Substitutions in a minibinder against C-factor

The surface of C-factor (from Amniota) that this binder covers runs from a helical face, across a loop and a strand, to a largely hydrophobic patch formed by a second loop and a neighboring helical stretch. The binder is a helical miniprotein of 90 residues. All structures here are predictions, and every effect on binding is computed from them rather than measured.

Target sequence: MSASLEEVTAEIMLTIYKTNTVAQLMVTKAFLPLLRKAAQLGTGMGCHRAAIINMSSLSASMQLVQENEMFLQVYPYRIAKTALNMITRCLAADLKAEGILCISLHPGWIQTDMGGDLAPLQIQDAIPGILSLLANLSEKDNGLFLDGHGEMLPC

Starting binder sequence: NVEEEIDRKLEELEEATDFEELIEVAQETADIAEENGFIALLSMLIALMSAIASAAASSSGEDSELFEIFKLLLIPAVKSFRRYWRRRRR

Computed backbone of the complex, before any changes:
């Protein structure tokens, strides 16, 4: 849900924060018992052991907002996703000793502006790369903000 | 018994129409994997559930492509359970 400076309200801000930030942390907490069981049974860090993947957005980057004045200013969504990236940092620090990996991910796997008729083909073609991304996540990625190819994005 | 449960989950997964249904099937499959010691699948399903739940919480409604991607990631993950189960029974 987008809202410019002129359109944004406290209610919209709170609604978007609840769903995109608060709910995400609460869902993660609900998964914690299962994450911890998996972590006790494995070694190292990665999706093979236990991982939290927070679906973020390029919109969360404070650096890119500052560098690109032409971006649409979407107050509720940007702020909620920036807060989600902080949650990723907190979880990564808190859960590192337990072997639970936590990342923020901007997917970017599909170019939706390339035409709807090609979307099924693009989706099928993206699957091997996504599997490779998941297989290659390791301790070096813990707490980071990554794109859909596993490259670090600026916070 | 376990194979019948896996087949049922695959059917439910193919019929799923939203993120919440994907999460529900993944959760139930993860429970079965845990009960039967398939730890690698449990771990992957948890990571995928985390990603799917995060995508579902997004205020964007344009993520039909993400839904299809997660569905296509989950199907082979669940099918791998059948291969694991067969090998374990040998």
């Amino acid at each position: 849900m987008s809202a410019s400076l002129e359109e944004v309200t406290a209610e919209i801000m709170l609604t978007i924060y609840k769903t995109n930030t608060v709910a995400q942390l609460m869902v993660t907490k609900a998964f914690l018992p299962l994450l911890r069981k998996a972590a006790q049974l494995g070694t190292g860090m990665g999706c093979h052991r236990a991982a939290i993947i927070n679906m973020s957005s390029l919109s969360a980057s404070m650096q890119l907002v500052q560098e690109n004045e032409m971006f649409l200013q979407v107050y509720p969504y940007r702020i909620a996703k920036t807060a989600l990236n902080m949650i990723t940092r907190c979880l990564a620090a808190d859960l590192k000793a337990e072997g639970i990996l936590c990342i923020s991910l901007h997917p970017g796997w599909i170019q939706t502006d390339m035409g709807g008729d090609l979307a099924p083909l693009q989706i099928q073609d993206a699957i091997p790369g996504i599997l490779s991304l998941l297989a290659n996540l390791s301790e070096k990625d813990n707490g980071l903000f990554l794109d859909g190819h596993g490259e670090m994005l600026p916070c | 018994n376990v194979e019948e449960e896996i087949d049922r989950k695959l059917e439910e997964l193919e019929e799923a129409t939203d993120f919440e249904e994907l999460i529900e099937v993944a959760q139930e499959t993860a429970d079965i994997a845990e009960e039967n010691g398939f730890i690698a699948l449990l771990s992957m399903l948890i990571a995928l559930m985390s990603a799917i739940a995060s995508a579902a919480a997004s205020s964007s409604g344009e993520d039909s492509e993400l839904f299809e991607i997660f569905k296509l990631l989950l199907i082979p993950a669940v099918k791998s359970f059948r291969r694991y189960w067969r090998r374990r029974r040998r």

In the starting model, binder helix 3 lies against target Q24, V27, F31, L34 and L35, the loop around H48, and the strand ending at M55. Binder helix 4 covers target P107, W109, I123, I127, I130 and L131. From helix 2, binder E34 forms a salt bridge with target K37. Each variant makes one substitution in the binder and is compared with the current lead, initially the starting design.

L66W, in helix 4, is predicted to be strongly deleterious. The leucine rests against target P107 and W109. Tryptophan keeps both and reaches target M55, but binder I69 loses its contact with W109. The large ring may crowd the neighboring packing, at a cost that the added contact does not repay.

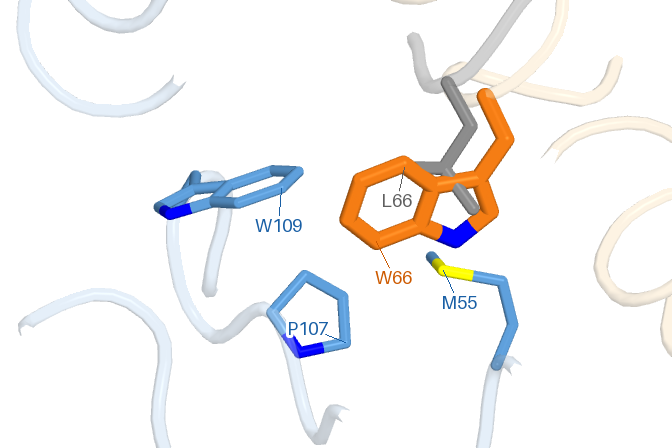
L66W beside target M55, P107 and W109, with the old side chain in gray, the new one in orange and target residues in blue. Dashes in these pictures mark polar contacts in a single prediction; the text counts only contacts that most of the models share.

I69F, in helix 4, scores above the starting design and becomes the current lead. Isoleucine contacts target W109, I110, I123 and I130, whereas phenylalanine gives up I110 and adds M55, P107 and I127. The aromatic ring plausibly fills this hydrophobic patch more completely. The binder also shifts, so some of the gain may arise in helix 3. There, binder A40 meets target H48, binder M44 forms a backbone hydrogen bond with target C47 as binder A47 leaves that residue, and binder S50 moves from target I52 and I53 to F31.

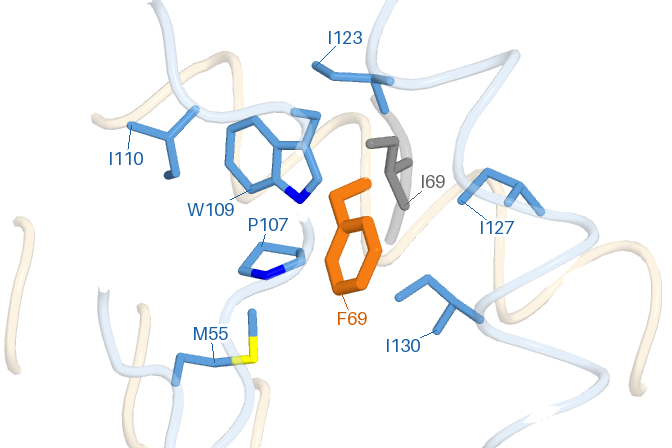
I69F among target M55, P107, W109, I110, I123, I127 and I130.

L66V is disfavored by the calculation. In the current lead, the leucine lies against target W109, while valine makes no consistent contact with the target. Valine is also hydrophobic, but it appears too short to reach the indole ring.

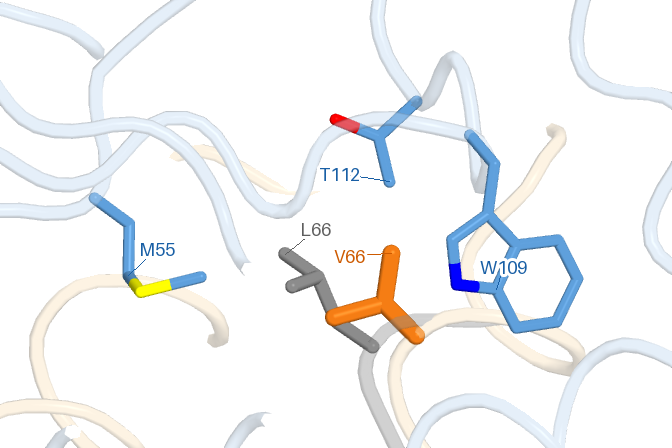
L66V with target M55, W109 and T112.

L73M, further along helix 4, scores far below the current lead. Both side chains contact target I127, I130 and L131, so the local contacts do not explain the drop. Helix 3 does rearrange: binder S50 and A51 gain contacts with target I53, and binder A53 replaces S54 against target V27. Binder A40 also leaves target H48, and binder S58 loses a hydrogen bond to the backbone of target T19. The longer, more flexible methionine may seat the whole binder differently.

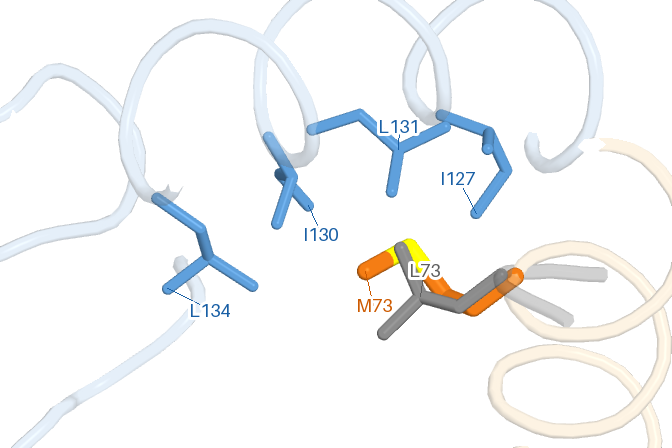
L73M with target I127, I130, L131 and L134.

S54Q, in helix 3, is predicted to be beneficial. Like serine, glutamine sits against target Q24 and V27, and the residue's backbone now forms a hydrogen bond with Q24. The bond from binder S58 to target T19 is lost. A longer polar side chain may fit better between an amide and a hydrophobic neighbor, although the new hydrogen bond does not use its own amide. The current lead now carries I69F and S54Q.

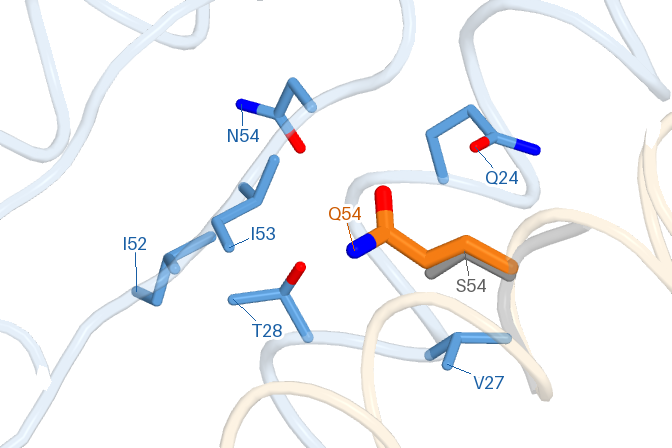
S54Q with target Q24, V27, T28 and the strand residues I52 to N54.

E65N, in helix 4, is predicted to be neutral and is not kept. Glutamate touches target A119 and I123, and asparagine touches W109 and I123. The glutamate has no salt bridge to the target, which may be why removing its charge makes little difference.

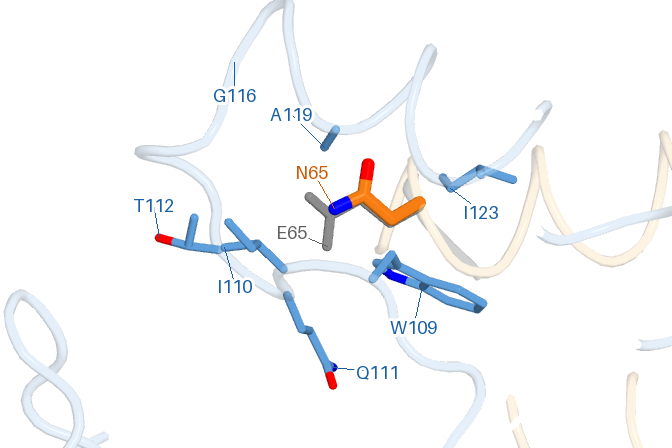
E65N near target W109, T112, G116, A119 and I123.

L73W is predicted to be severely damaging. Leucine nestles against target I127, I130 and L131, but the tryptophan variant cannot be placed reliably on the target, so its contacts are unknown. A likely reading is that the rigid indole is too bulky for the space between the two helices.

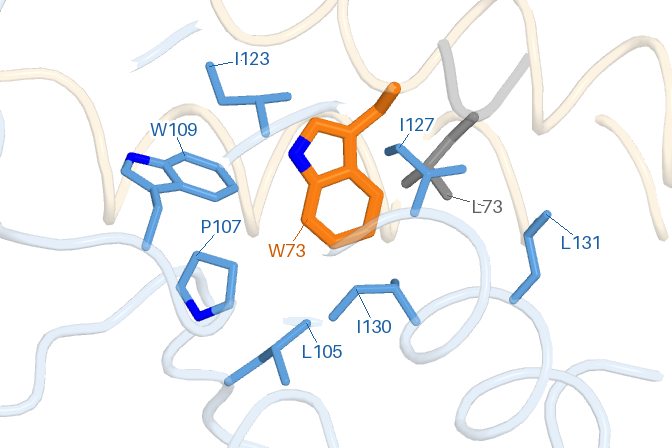
L73W laid onto the pose of the earlier design, with target W109, I123, I127, I130 and L131.

A40E, in helix 3, scores about level with the current lead, which is retained. Alanine and glutamate both lie against target H48. A carboxylate can pair with histidine, but no salt bridge or hydrogen bond appears here, so the extra length and charge seem to add little.

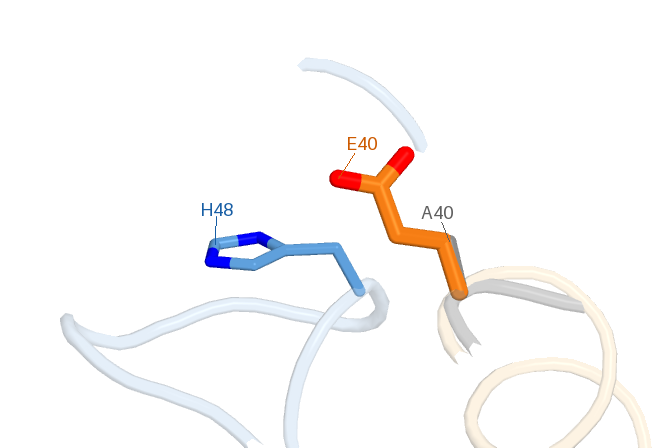
A40E next to target H48.

A53L, also in helix 3, is markedly inferior by the score. Alanine contacts target F31, and leucine reaches both F31 and V27. Further along the helix, however, the backbone hydrogen bond between binder M44 and target C47 disappears. The larger side chain may act as a wedge that disturbs how the helix lies, even though its chemistry matches its hydrophobic neighbors.

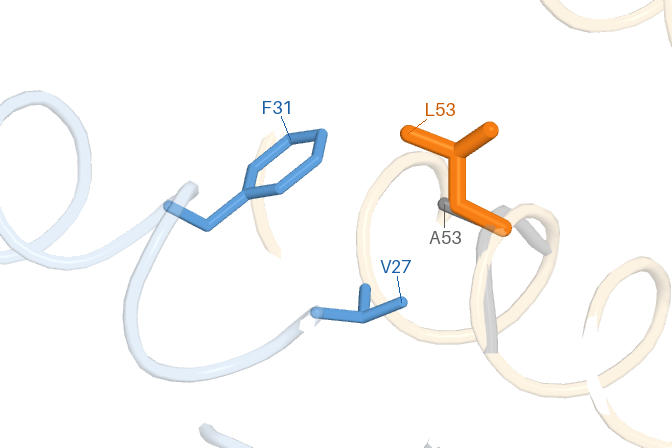
A53L with target V27 and F31.

S43G, in helix 3, is predicted to be tolerated, with no gain to carry forward. Serine rests on target H48 and R49 and forms hydrogen bonds with their backbone. Glycine only grazes these residues and target A38 and C47. The contacts do not explain why the loss costs so little, though such bonds can be worth little when they merely replace bonds to water.

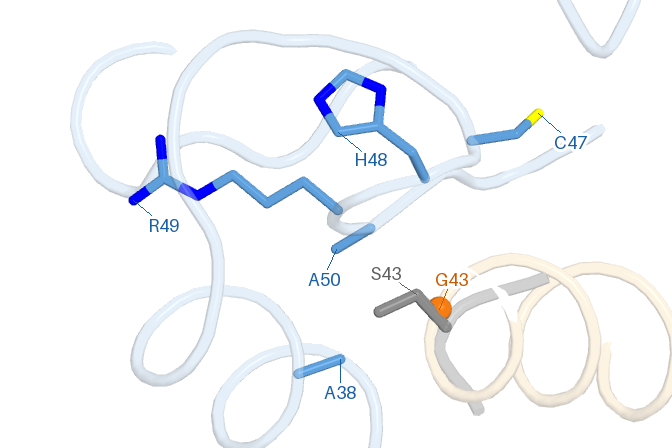
S43G with target A38 and the loop from C47 to A50.

S59D, in helix 3, is neither favored nor disfavored, and the current lead stands. The serine has no persistent target contact in this design. Aspartate just brushes target I16, T19 and N20, while binder E68 gains a contact with target I123. The position seems too peripheral for the added charge to matter.

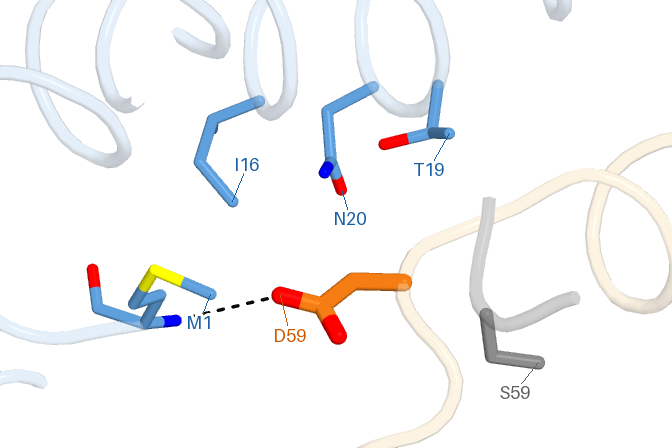
S59D near target M1, I16, T19 and N20.

A51N, in helix 3, is strongly disfavored by the calculation. The binder's alanine makes only light contact with target I53 in the strand, and with asparagine the prediction yields no dependable arrangement of the complex. Light contact need not mean spare room. The helix may pass too close to the strand to admit a larger group, particularly an amide that needs hydrogen-bond partners.

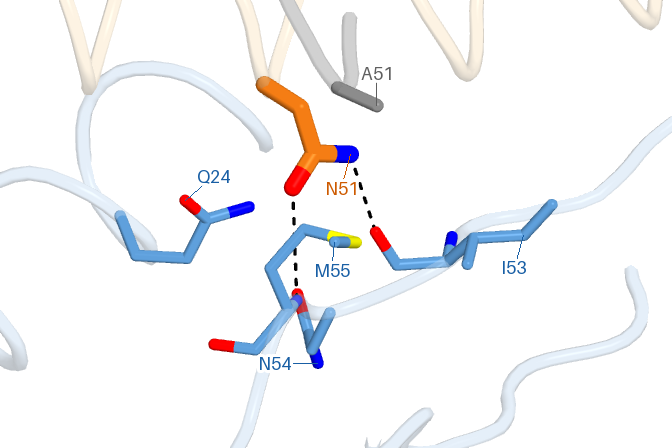
Binder A51N with target Q24, I53, N54 and M55.

D63N, in the loop before helix 4, leaves the score essentially unchanged and is not adopted. Neither aspartate nor asparagine stays in contact with the target, which probably explains the indifference to charge.

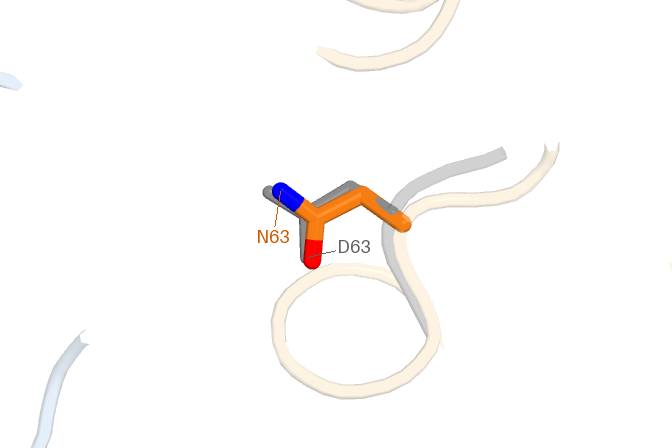
D63N, with no target residue close enough to be drawn.

E65S is predicted to be neutral, so glutamate stays. Serine gives up the contacts with target A119 and I123 and touches W109 instead. Together with E65N, this suggests that polar side chains of different lengths serve about equally well here.

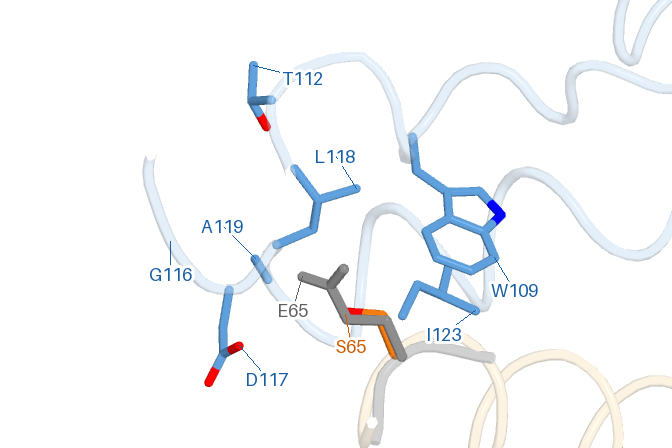
E65S near target W109, T112, G116, A119 and I123.

L73V scores on a par with the current lead and does not replace it. Where leucine sits against target I127, I130 and L131, valine only skims those residues and L134. Binder F69 also loses its contact with target I123. Since this looser packing is tolerated while methionine and tryptophan are not, the position appears more sensitive to excess length or bulk than to a small gap.

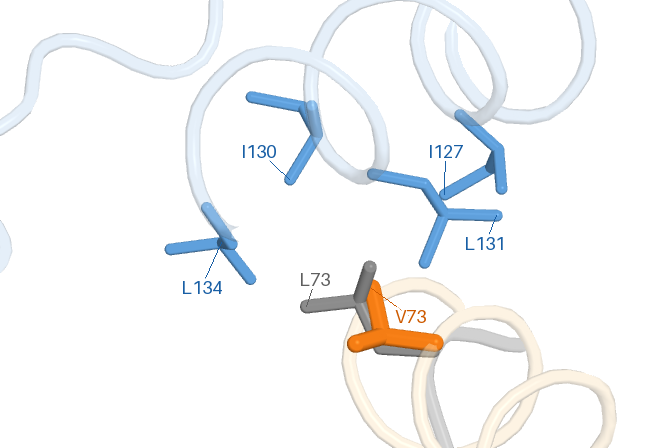
L73V with target I127, I130, L131 and L134.

The best design overall carries I69F and S54Q. It scores far above the starting design, and its interface is predicted with confidence.

Final binder sequence: NVEEEIDRKLEELEEATDFEELIEVAQETADIAEENGFIALLSMLIALMSAIAQAAASSSGEDSELFEFFKLLLIPAVKSFRRYWRRRRR

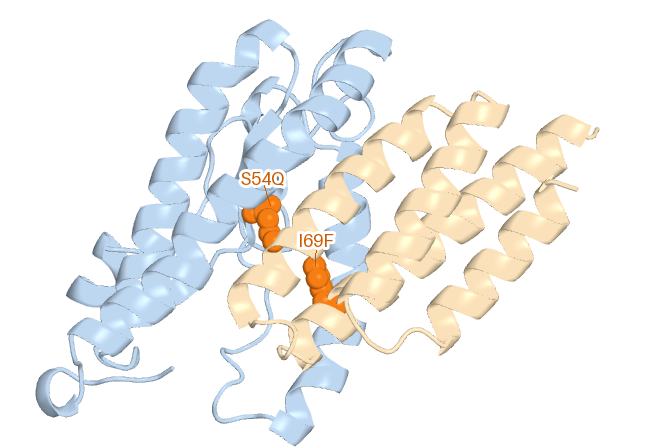
The whole final complex, with the target in pale blue, the binder in pale orange and the changed side chains, Q54 and F69, as orange spheres.

Against this target, the predictions favor two binder helices with closely sized side chains. On helix 4, they prefer phenylalanine to isoleucine at position 69, where it spans target M55, P107, W109, I123, I127 and I130. Binder position 66 does best with a medium hydrophobic residue, leucine, against target W109, and both valine and tryptophan are disfavored. Binder position 73 accepts a compact branched residue, leucine or valine, facing target I127, I130 and L131.

On helix 3, the predictions favor glutamine at position 54 against target Q24 and V27, with small alanines at binder positions 51 and 53. The final model also retains hydrophobic contacts from binder I39, M44, I46, M49, F70 and L72 and the salt bridge from binder E34 to target K37, though no variant tests them. The substitutions tried at binder positions 40, 43, 59, 63 and 65 make little predicted difference. The main thing to avoid is added length or bulk where the surfaces already meet: asparagine at 51, leucine at 53, tryptophan at 66, and methionine or tryptophan at 73 all carry large predicted penalties.